The target is CDG1D from Komagataeibacter.

Target sequence: MRLTLYTDYSIRTLIYLGQNPGRRVAIQEIAATHRISQNHLVKVVNRLSSNGVILARRGRSGGLELAGAPHQIIIGDIIRLMEADMGKIVSCNPENGQACVLADACRLQGLFAKSVNAFMSVLDRITLHDILHEPKKL

Starting minibinder sequence: DEEFEELLRIARRILRELRALARAMERSGGGGSYELLFRLLRLFRRFFELIREWRRMMRRRRRRRRRRRQ

Here is the predicted structure of the unmutated complex.
């Protein structure tokens, strides 16, 4: 599970692009600003682009930009995109479906499902717009 | 089983912390969203580490049951 790495980079990428509307941003600029491995950032960018969250253009006038308005980008959707195996964690039946036949496993799985739903309920109420327009720290 | 009960206690604590954080985000009207978001992501990471530990425990218990079958 790489929730903190790729999800973190995705959120930072989207924030940076939202802070720079009206221009295409080079991937190297994002990597330098956040001191992120360019190899990891390329993977993040490819996944965001292939799913229509950002636009990636090649060439000298190329670069990255948001595909839509920040208020249309729900953070919960980004989490689901970057953590594709999250559904497998809450199900008894993925690789280890036999675990569900144990009584104690069912109690734990129920609590895990509730916990994932609680996390996603919070994240589904947050947009990129909300993050970009946060008050200054006081 | 003490291992299961400990994992349940930890999972319930994480869920309580999550709900408290969600209420704090609602009261603040989005203020400090950067910080609140990354606090939420750290809590989420701790949660998934707990799930991995649970899965390792389940593998050990299946192996012990097979060895103890008589």
């Amino acid at each position: 599970m790489r929730l903190t790495l790729y999800t973190d980079y995705s959120i930072r990428t989207l924030i940076y692009l939202g802070q720079n509307p009206g221009r295409r941003v080079a991937i190297q600029e994002i990597a330098a600003t956040h001191r992120i491995s360019q190899n990891h950032l390329v993977k993040v960018v490819n996944r965001l682009s292939s799913n229509g969250v950002i636009l990636a253009r090649r060439g000298r006038s190329g670069g990255l930009e948001l595909a839509g308005a920040p208020h249309q980008i729900i953070i919960g959707d980004i989490i689901r995109l970057m953590e594709a195996d999250m559904g497998k964690i809450v199900s008894c039946n993925p690789e280890n479906g036999q675990a569900c036949v144990l009584a104690d496993a069912c109690r734990l799985q129920g609590l895990f499902a509730k916990s994932v739903n609680a996390f996603m309920s919070v994240l589904d109420r947050i947009t990129l717009h909300d993050i970009l327009h946060e008050p200054k720290k006081l | 089983d003490e291992e299961f009960e400990e994992l349940l206690r930890i999972a319930r604590r994480i869920l309580r912390e999550l709900r408290a954080l969600a209420r704090a985000m609602e009261r603040s009207g989005g203020g400090g969203s950067y910080e609140l978001l990354f606090r939420l992501l750290r809590l989420f990471r701790r949660f998934f580490e707990l799930i991995r530990e649970w899965r390792r425990m389940m593998r050990r218990r299946r192996r012990r049951r097979r060895r103890r079958r008589q």

All structures and binding outcomes described here are computed predictions, not measurements.

## Design 1: position 34

For this binder, mutating tyrosine 34 to glutamate is predicted to help binding. Early in helix 2, Glu34 keeps the tyrosine's contacts with target Ile15 and Ile131 but loses a backbone hydrogen bond to target Glu134. The benefit may arise elsewhere, as binder Ile14 and Phe44 gain hydrophobic contacts. This design becomes the reference, the best so far and the basis for further mutations.

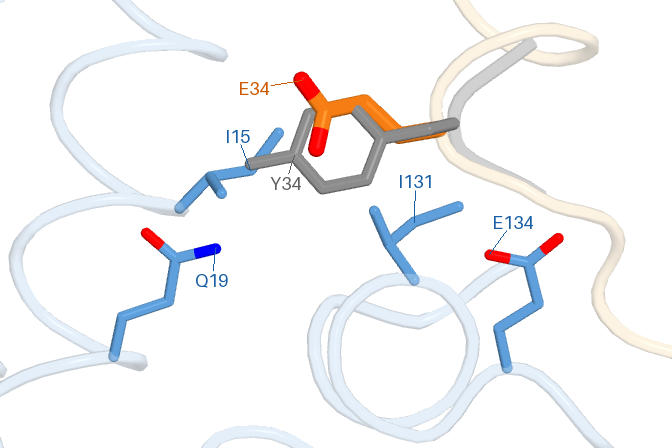
Tyrosine 34 to glutamate, with the old side chain gray, the new one orange, and target residues, including Ile15 and Ile131, blue. Throughout, dashed lines are the polar contacts of just the one model drawn; the text goes by what most predictions agree on, which may be fewer bonds.

## Design 2: positions 25, 36 and 45

Methionine 25 to leucine, leucine 36 to phenylalanine and arginine 45 to alanine together give better predicted binding. In helix 1, residue 25 shifts from target Ile126 to Arg125. In helix 2, Phe36 reaches target Val122 and Ile126, where leucine had no stable partner, while Ala45 gives up a hydrogen bond to target Thr4. Added hydrophobic burial may outweigh that loss, though no mutation is isolated. All three enter the reference.

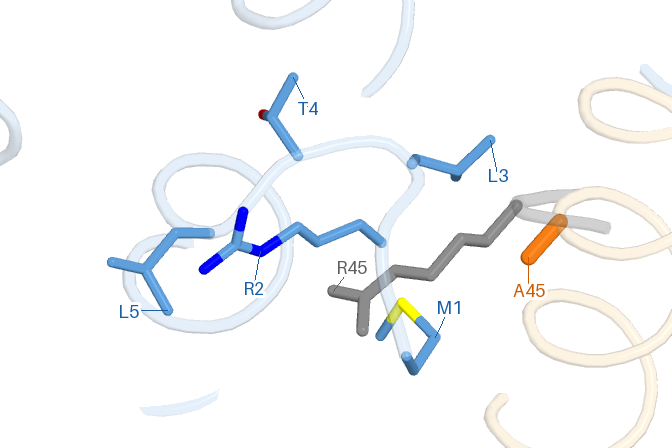
Arginine 45 to alanine, beside target Met1, Leu3 and Thr4.

## Design 3: positions 31, 40 and 43

With glycine 31 to serine in the loop, leucine 40 to glutamate and leucine 43 to histidine, the binder is expected to bind far worse. The model cannot place it reliably, so the new contacts are unknown. Both leucines lay against target Phe119, and Leu40 also against Val122 and Leu123, a surface probably ill suited to charged or polar groups.

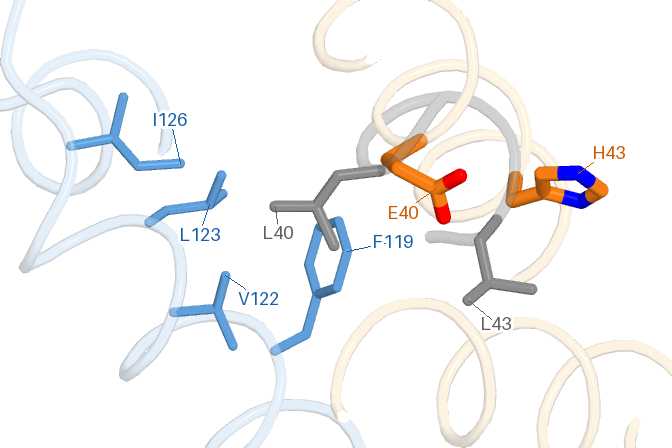
Leucine 40 to glutamate and leucine 43 to histidine, near target Phe119, Val122 and Leu123.

## Design 4: positions 33, 48 and 54

Combining serine 33 to threonine, phenylalanine 48 to methionine and tryptophan 54 to phenylalanine is predicted to hinder binding. Thr33 loses target Glu134, and Met48 only grazes the target where phenylalanine met Leu3, Met86 and Ile89. Phe54 retains target Leu108 and Phe112 but lacks tryptophan's reach and its hydrogen bond to the Ala105 backbone. Any of these losses could contribute.

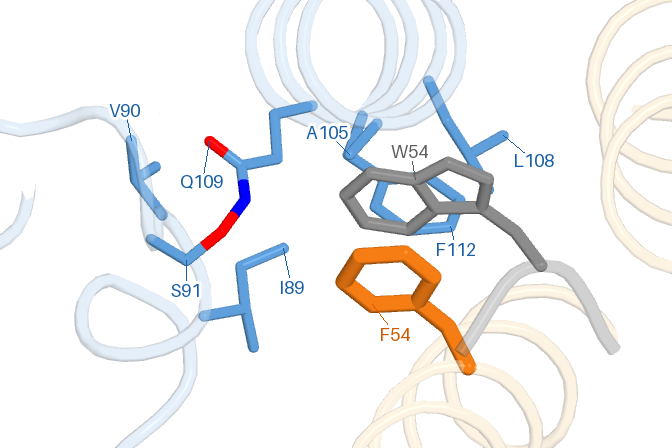
Tryptophan 54 to phenylalanine, among target Ala105, Leu108 and Phe112.

## Design 5: position 54

The prediction for tryptophan 54 to tyrosine is essentially unchanged binding. Tyr54 covers less surface but stays against target Leu108, Gln109 and Phe112, hydrogen-bonding to Gln109 instead of Ala105. An aromatic ring with a hydrogen-bond donor thus seems adequate. The reference keeps tryptophan.

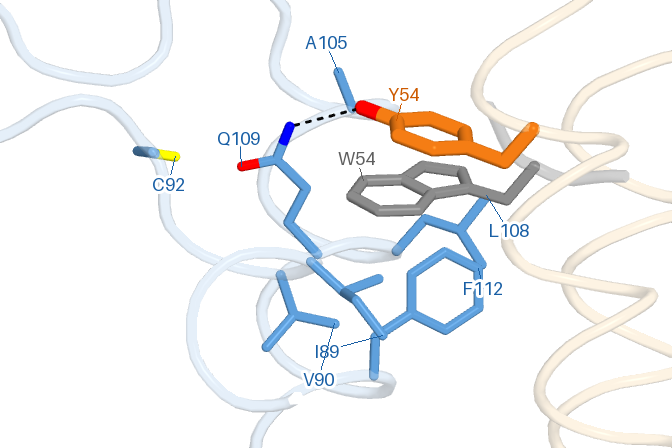
Tryptophan 54 to tyrosine, among target Leu108, Gln109 and Phe112.

## Design 6: position 47

With phenylalanine 47 to glutamine, the binder is expected to bind about as well as before. Midway along helix 2, Gln47 loses target Phe112 and Val116, keeps Phe119 and hydrogen-bonds to Ser115. That polar partner may compensate for the lost packing. The mutation is not retained.

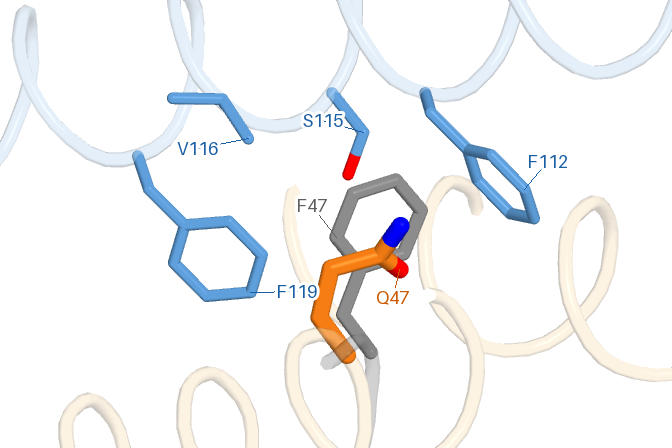
Phenylalanine 47 to glutamine, facing target Ser115 and Phe119.

## Design 7: positions 37, 38 and 44

Together, leucine 37 to tyrosine, phenylalanine 38 to tryptophan and phenylalanine 44 to tyrosine greatly hinder modelled binding. Tyr37 trades target Ile75 for Ile11, Trp38 loses target Ile11, and Tyr44 loses target Leu3, Met120 and Leu123. These larger, more polar side chains probably fit the hydrophobic surface poorly.

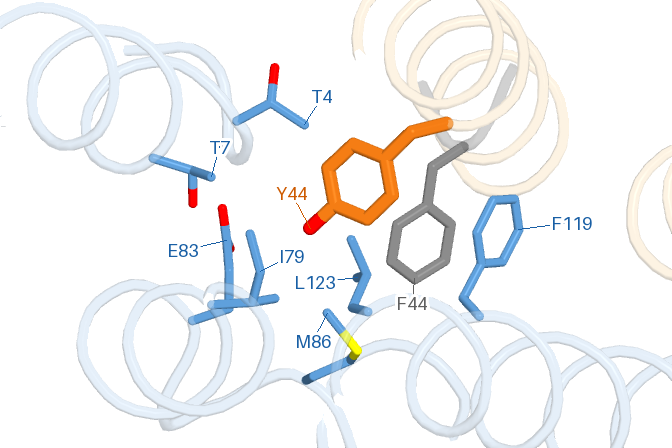
Phenylalanine 44 to tyrosine, near target Met86, Phe119 and Leu123.

## Design 8: position 43

For leucine 43 to methionine, the computed result is worse binding. Leu43 rests on target Phe119, whereas Met43 finds no lasting partner, and binder Trp54 also loses its hydrogen bond. Branched leucine may sit against the ring more steadily than flexible methionine.

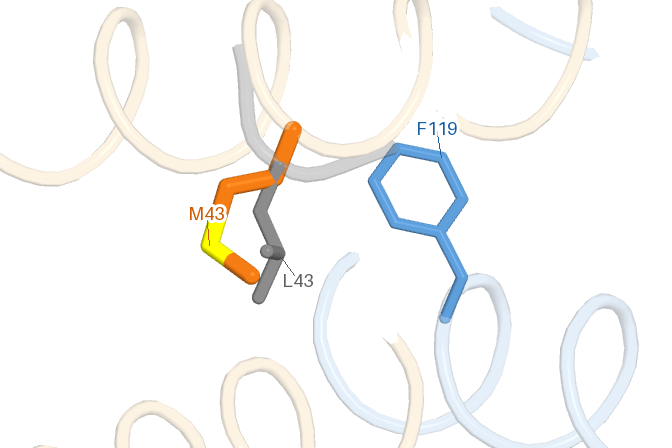
Leucine 43 to methionine, beside target Phe119.

## Design 9: position 28

As for serine 28 to methionine, predicted binding ends up about the same. Late in helix 1, serine only brushes target Leu138, while methionine settles against Pro135. This peripheral contact may be worth little, or be offset by contacts lost at binder Phe47 and Trp54. The reference keeps serine.

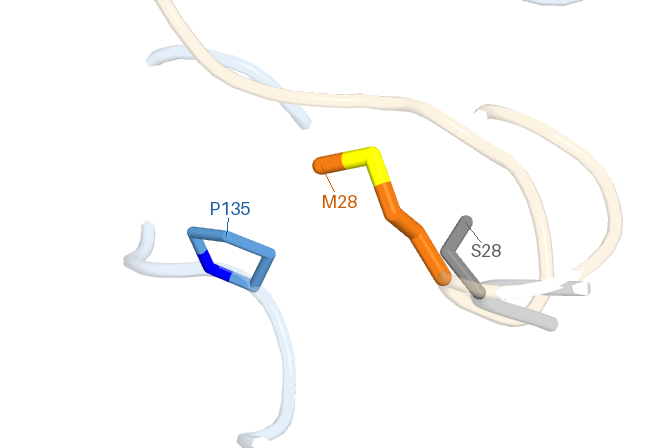
Serine 28 to methionine, beside target Pro135.

## Design 10: position 44

On its own, phenylalanine 44 to tyrosine is predicted to hinder binding. The ring keeps target Met86 and Phe119 but exchanges Leu3, Met120 and Leu123 for Thr4, Ile79 and Glu83. The hydroxyl plausibly draws it toward more polar surroundings. The penalty is smaller than in design 7, suggesting that the other mutations there added to it.

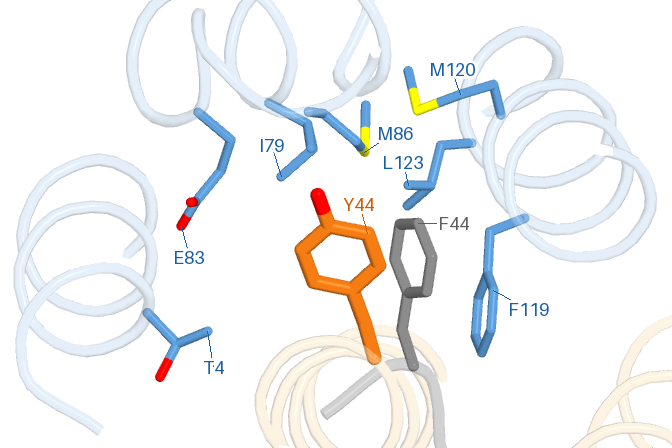
Phenylalanine 44 to tyrosine, among target Thr4, Glu83, Met120 and Leu123.

## Design 11: positions 26, 38 and 44

Glutamate 26 to arginine, phenylalanine 38 to histidine and phenylalanine 44 to tyrosine give far worse predicted binding. Arg26 replaces a salt bridge to target Arg125 with a like-charge pairing, and His38 leaves target Ile11 and Arg12. Repulsion and lost packing probably compound the cost of Tyr44, which again loses target Met120 and Leu123.

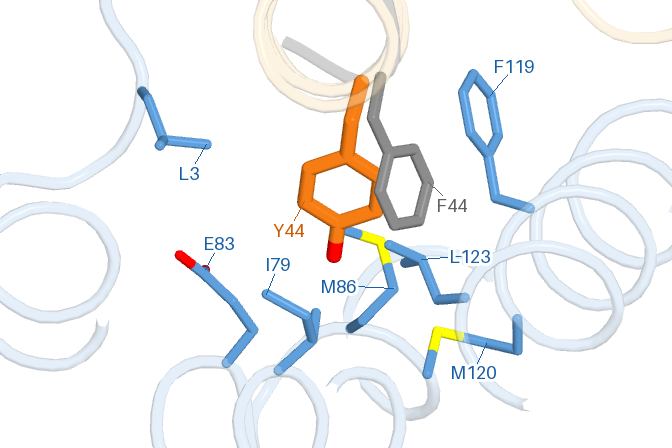
Phenylalanine 44 to tyrosine, near target Ile79, Glu83 and Met86.

## Design 12: positions 27, 37 and 52

With arginine 27 to methionine, leucine 37 to tyrosine and arginine 52 to proline, the binder is expected to bind far worse. No dependable arrangement of the complex emerges. Neither arginine made much contact, but proline may disrupt helix 2, and tyrosine may not fit where Leu37 met target Ile75 and Ile131.

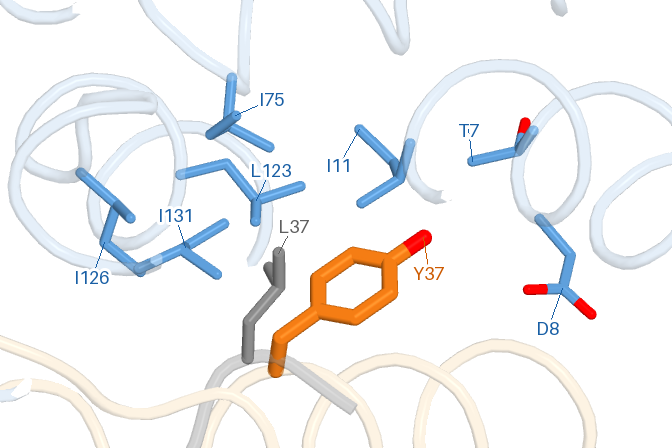
Leucine 37 to tyrosine, near target Ile11, Ile75 and Ile131.

## Design 13: position 25

For this binder, leucine 25 to threonine greatly hinders predicted binding. Leucine lies against target Arg125, while the shorter threonine holds no stable contact, and binder Leu15 and Trp54 also lose contacts. Threonine's lower helix propensity may add to the damage.

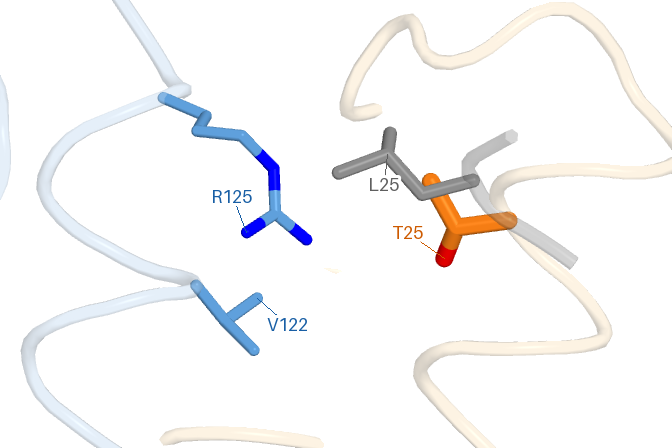
Leucine 25 to threonine, beside target Val122 and Arg125.

## Design 14: position 7

The prediction for leucine 7 to histidine is worse binding. Early in helix 1, Leu7 sits against target Leu108, which histidine scarcely reaches. A polar ring is probably a poor partner for this aliphatic side chain.

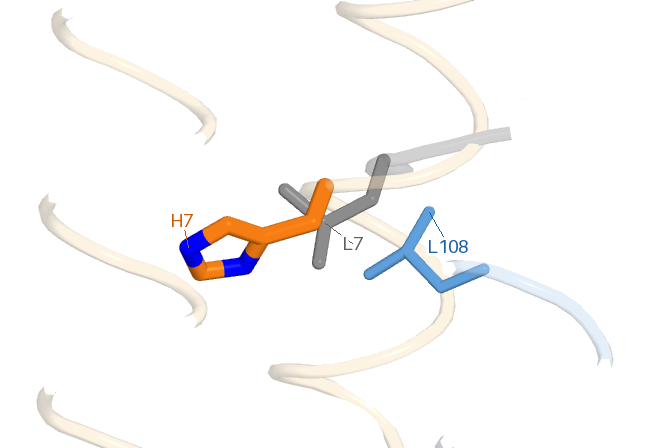
Leucine 7 to histidine, beside target Leu108.

## Design 15: position 50

With leucine 50 to phenylalanine, modelled binding ends up far worse. Both residues touch target Phe112, so the local contact does not explain the result. Losses at binder Leu7, Leu15 and Trp54 hint that the larger ring disturbs the surrounding packing.

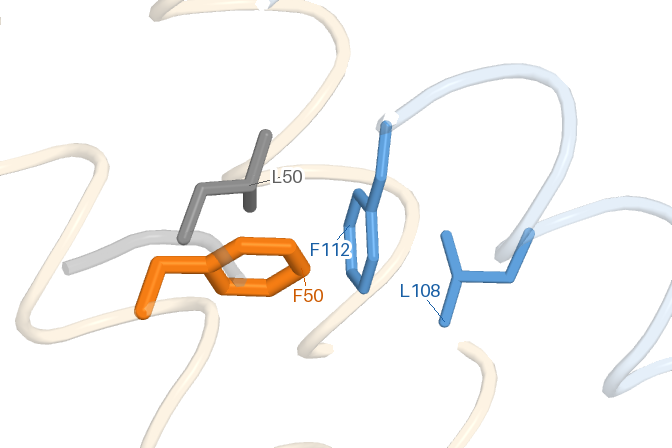
Leucine 50 to phenylalanine, near target Leu108 and Phe112.

## Design 16: positions 40, 51 and 62

Together, leucine 40 to valine, isoleucine 51 to valine and arginine 62 to methionine are predicted to help binding. Val40 preserves contact with target Phe119, Val122 and Leu123, and Val51 keeps target Ile89 and Phe112 while losing Val90. Met62 rests on target Leu102, which arginine only skimmed, and binder Glu5 gains a salt bridge to target Arg107. The smaller valines may let the helix settle while methionine adds hydrophobic contact, but their effects cannot be separated. All three enter the reference.

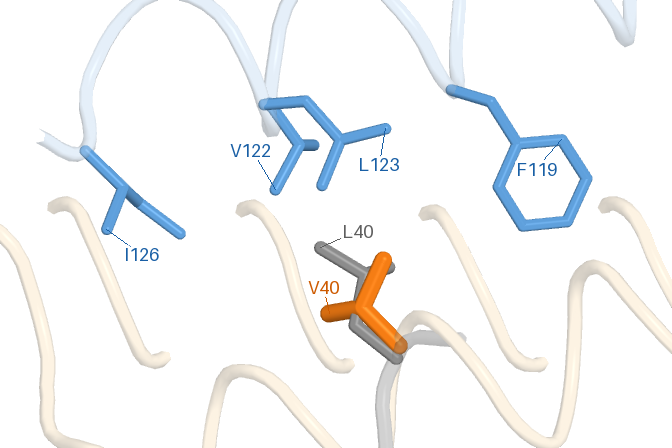
Leucine 40 to valine, facing target Phe119, Val122 and Leu123.

## What the predictions favor

Design 16, which also carries the mutations of designs 1 and 2, is the best overall. Its interface is confidently modelled, and it is predicted to bind far better than the starting binder.

Final sequence: DEEFEELLRIARRILRELRALARALERSGGGGSEEFLFRVLRLFARFFELVREWRRMMRRRMRRRRRRRQ

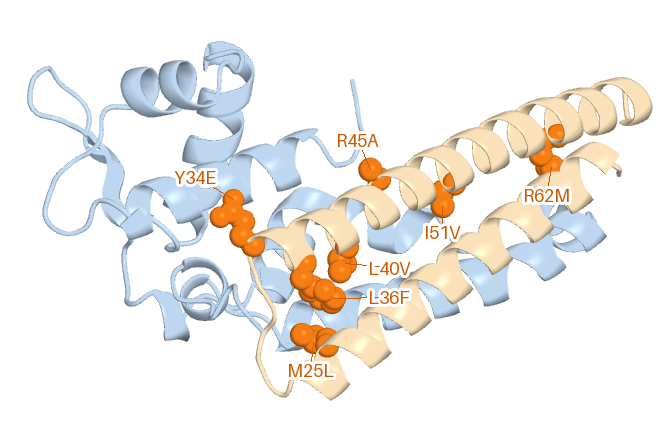
The final complex, with the target pale blue, the binder pale orange and side chains that differ from the start as orange spheres.

The predictions favor a hydrophobic face on binder helix 2, with Val40 or Leu40, Leu43 and Phe44 around target Phe119, flanked by Phe36, Leu37 and Phe38. Near target Phe112, they favor binder Leu50, an aliphatic residue at 51 and a hydrogen-bonding aromatic at 54, while position 47 tolerates glutamine. Helix 1 contributes Leu7, Leu25 and the acidic Glu26, which pairs with target Arg125. Glutamate is also preferred to tyrosine at binder position 34.

The predictions disfavor tyrosine at binder position 44, methionine at 43, phenylalanine at 50, histidine at 7 and threonine at 25. Charged or polar residues at 40 and 43, tyrosine at 37, arginine at 26 and proline within helix 2 also appear unfavorable, although that evidence comes only from combined mutations.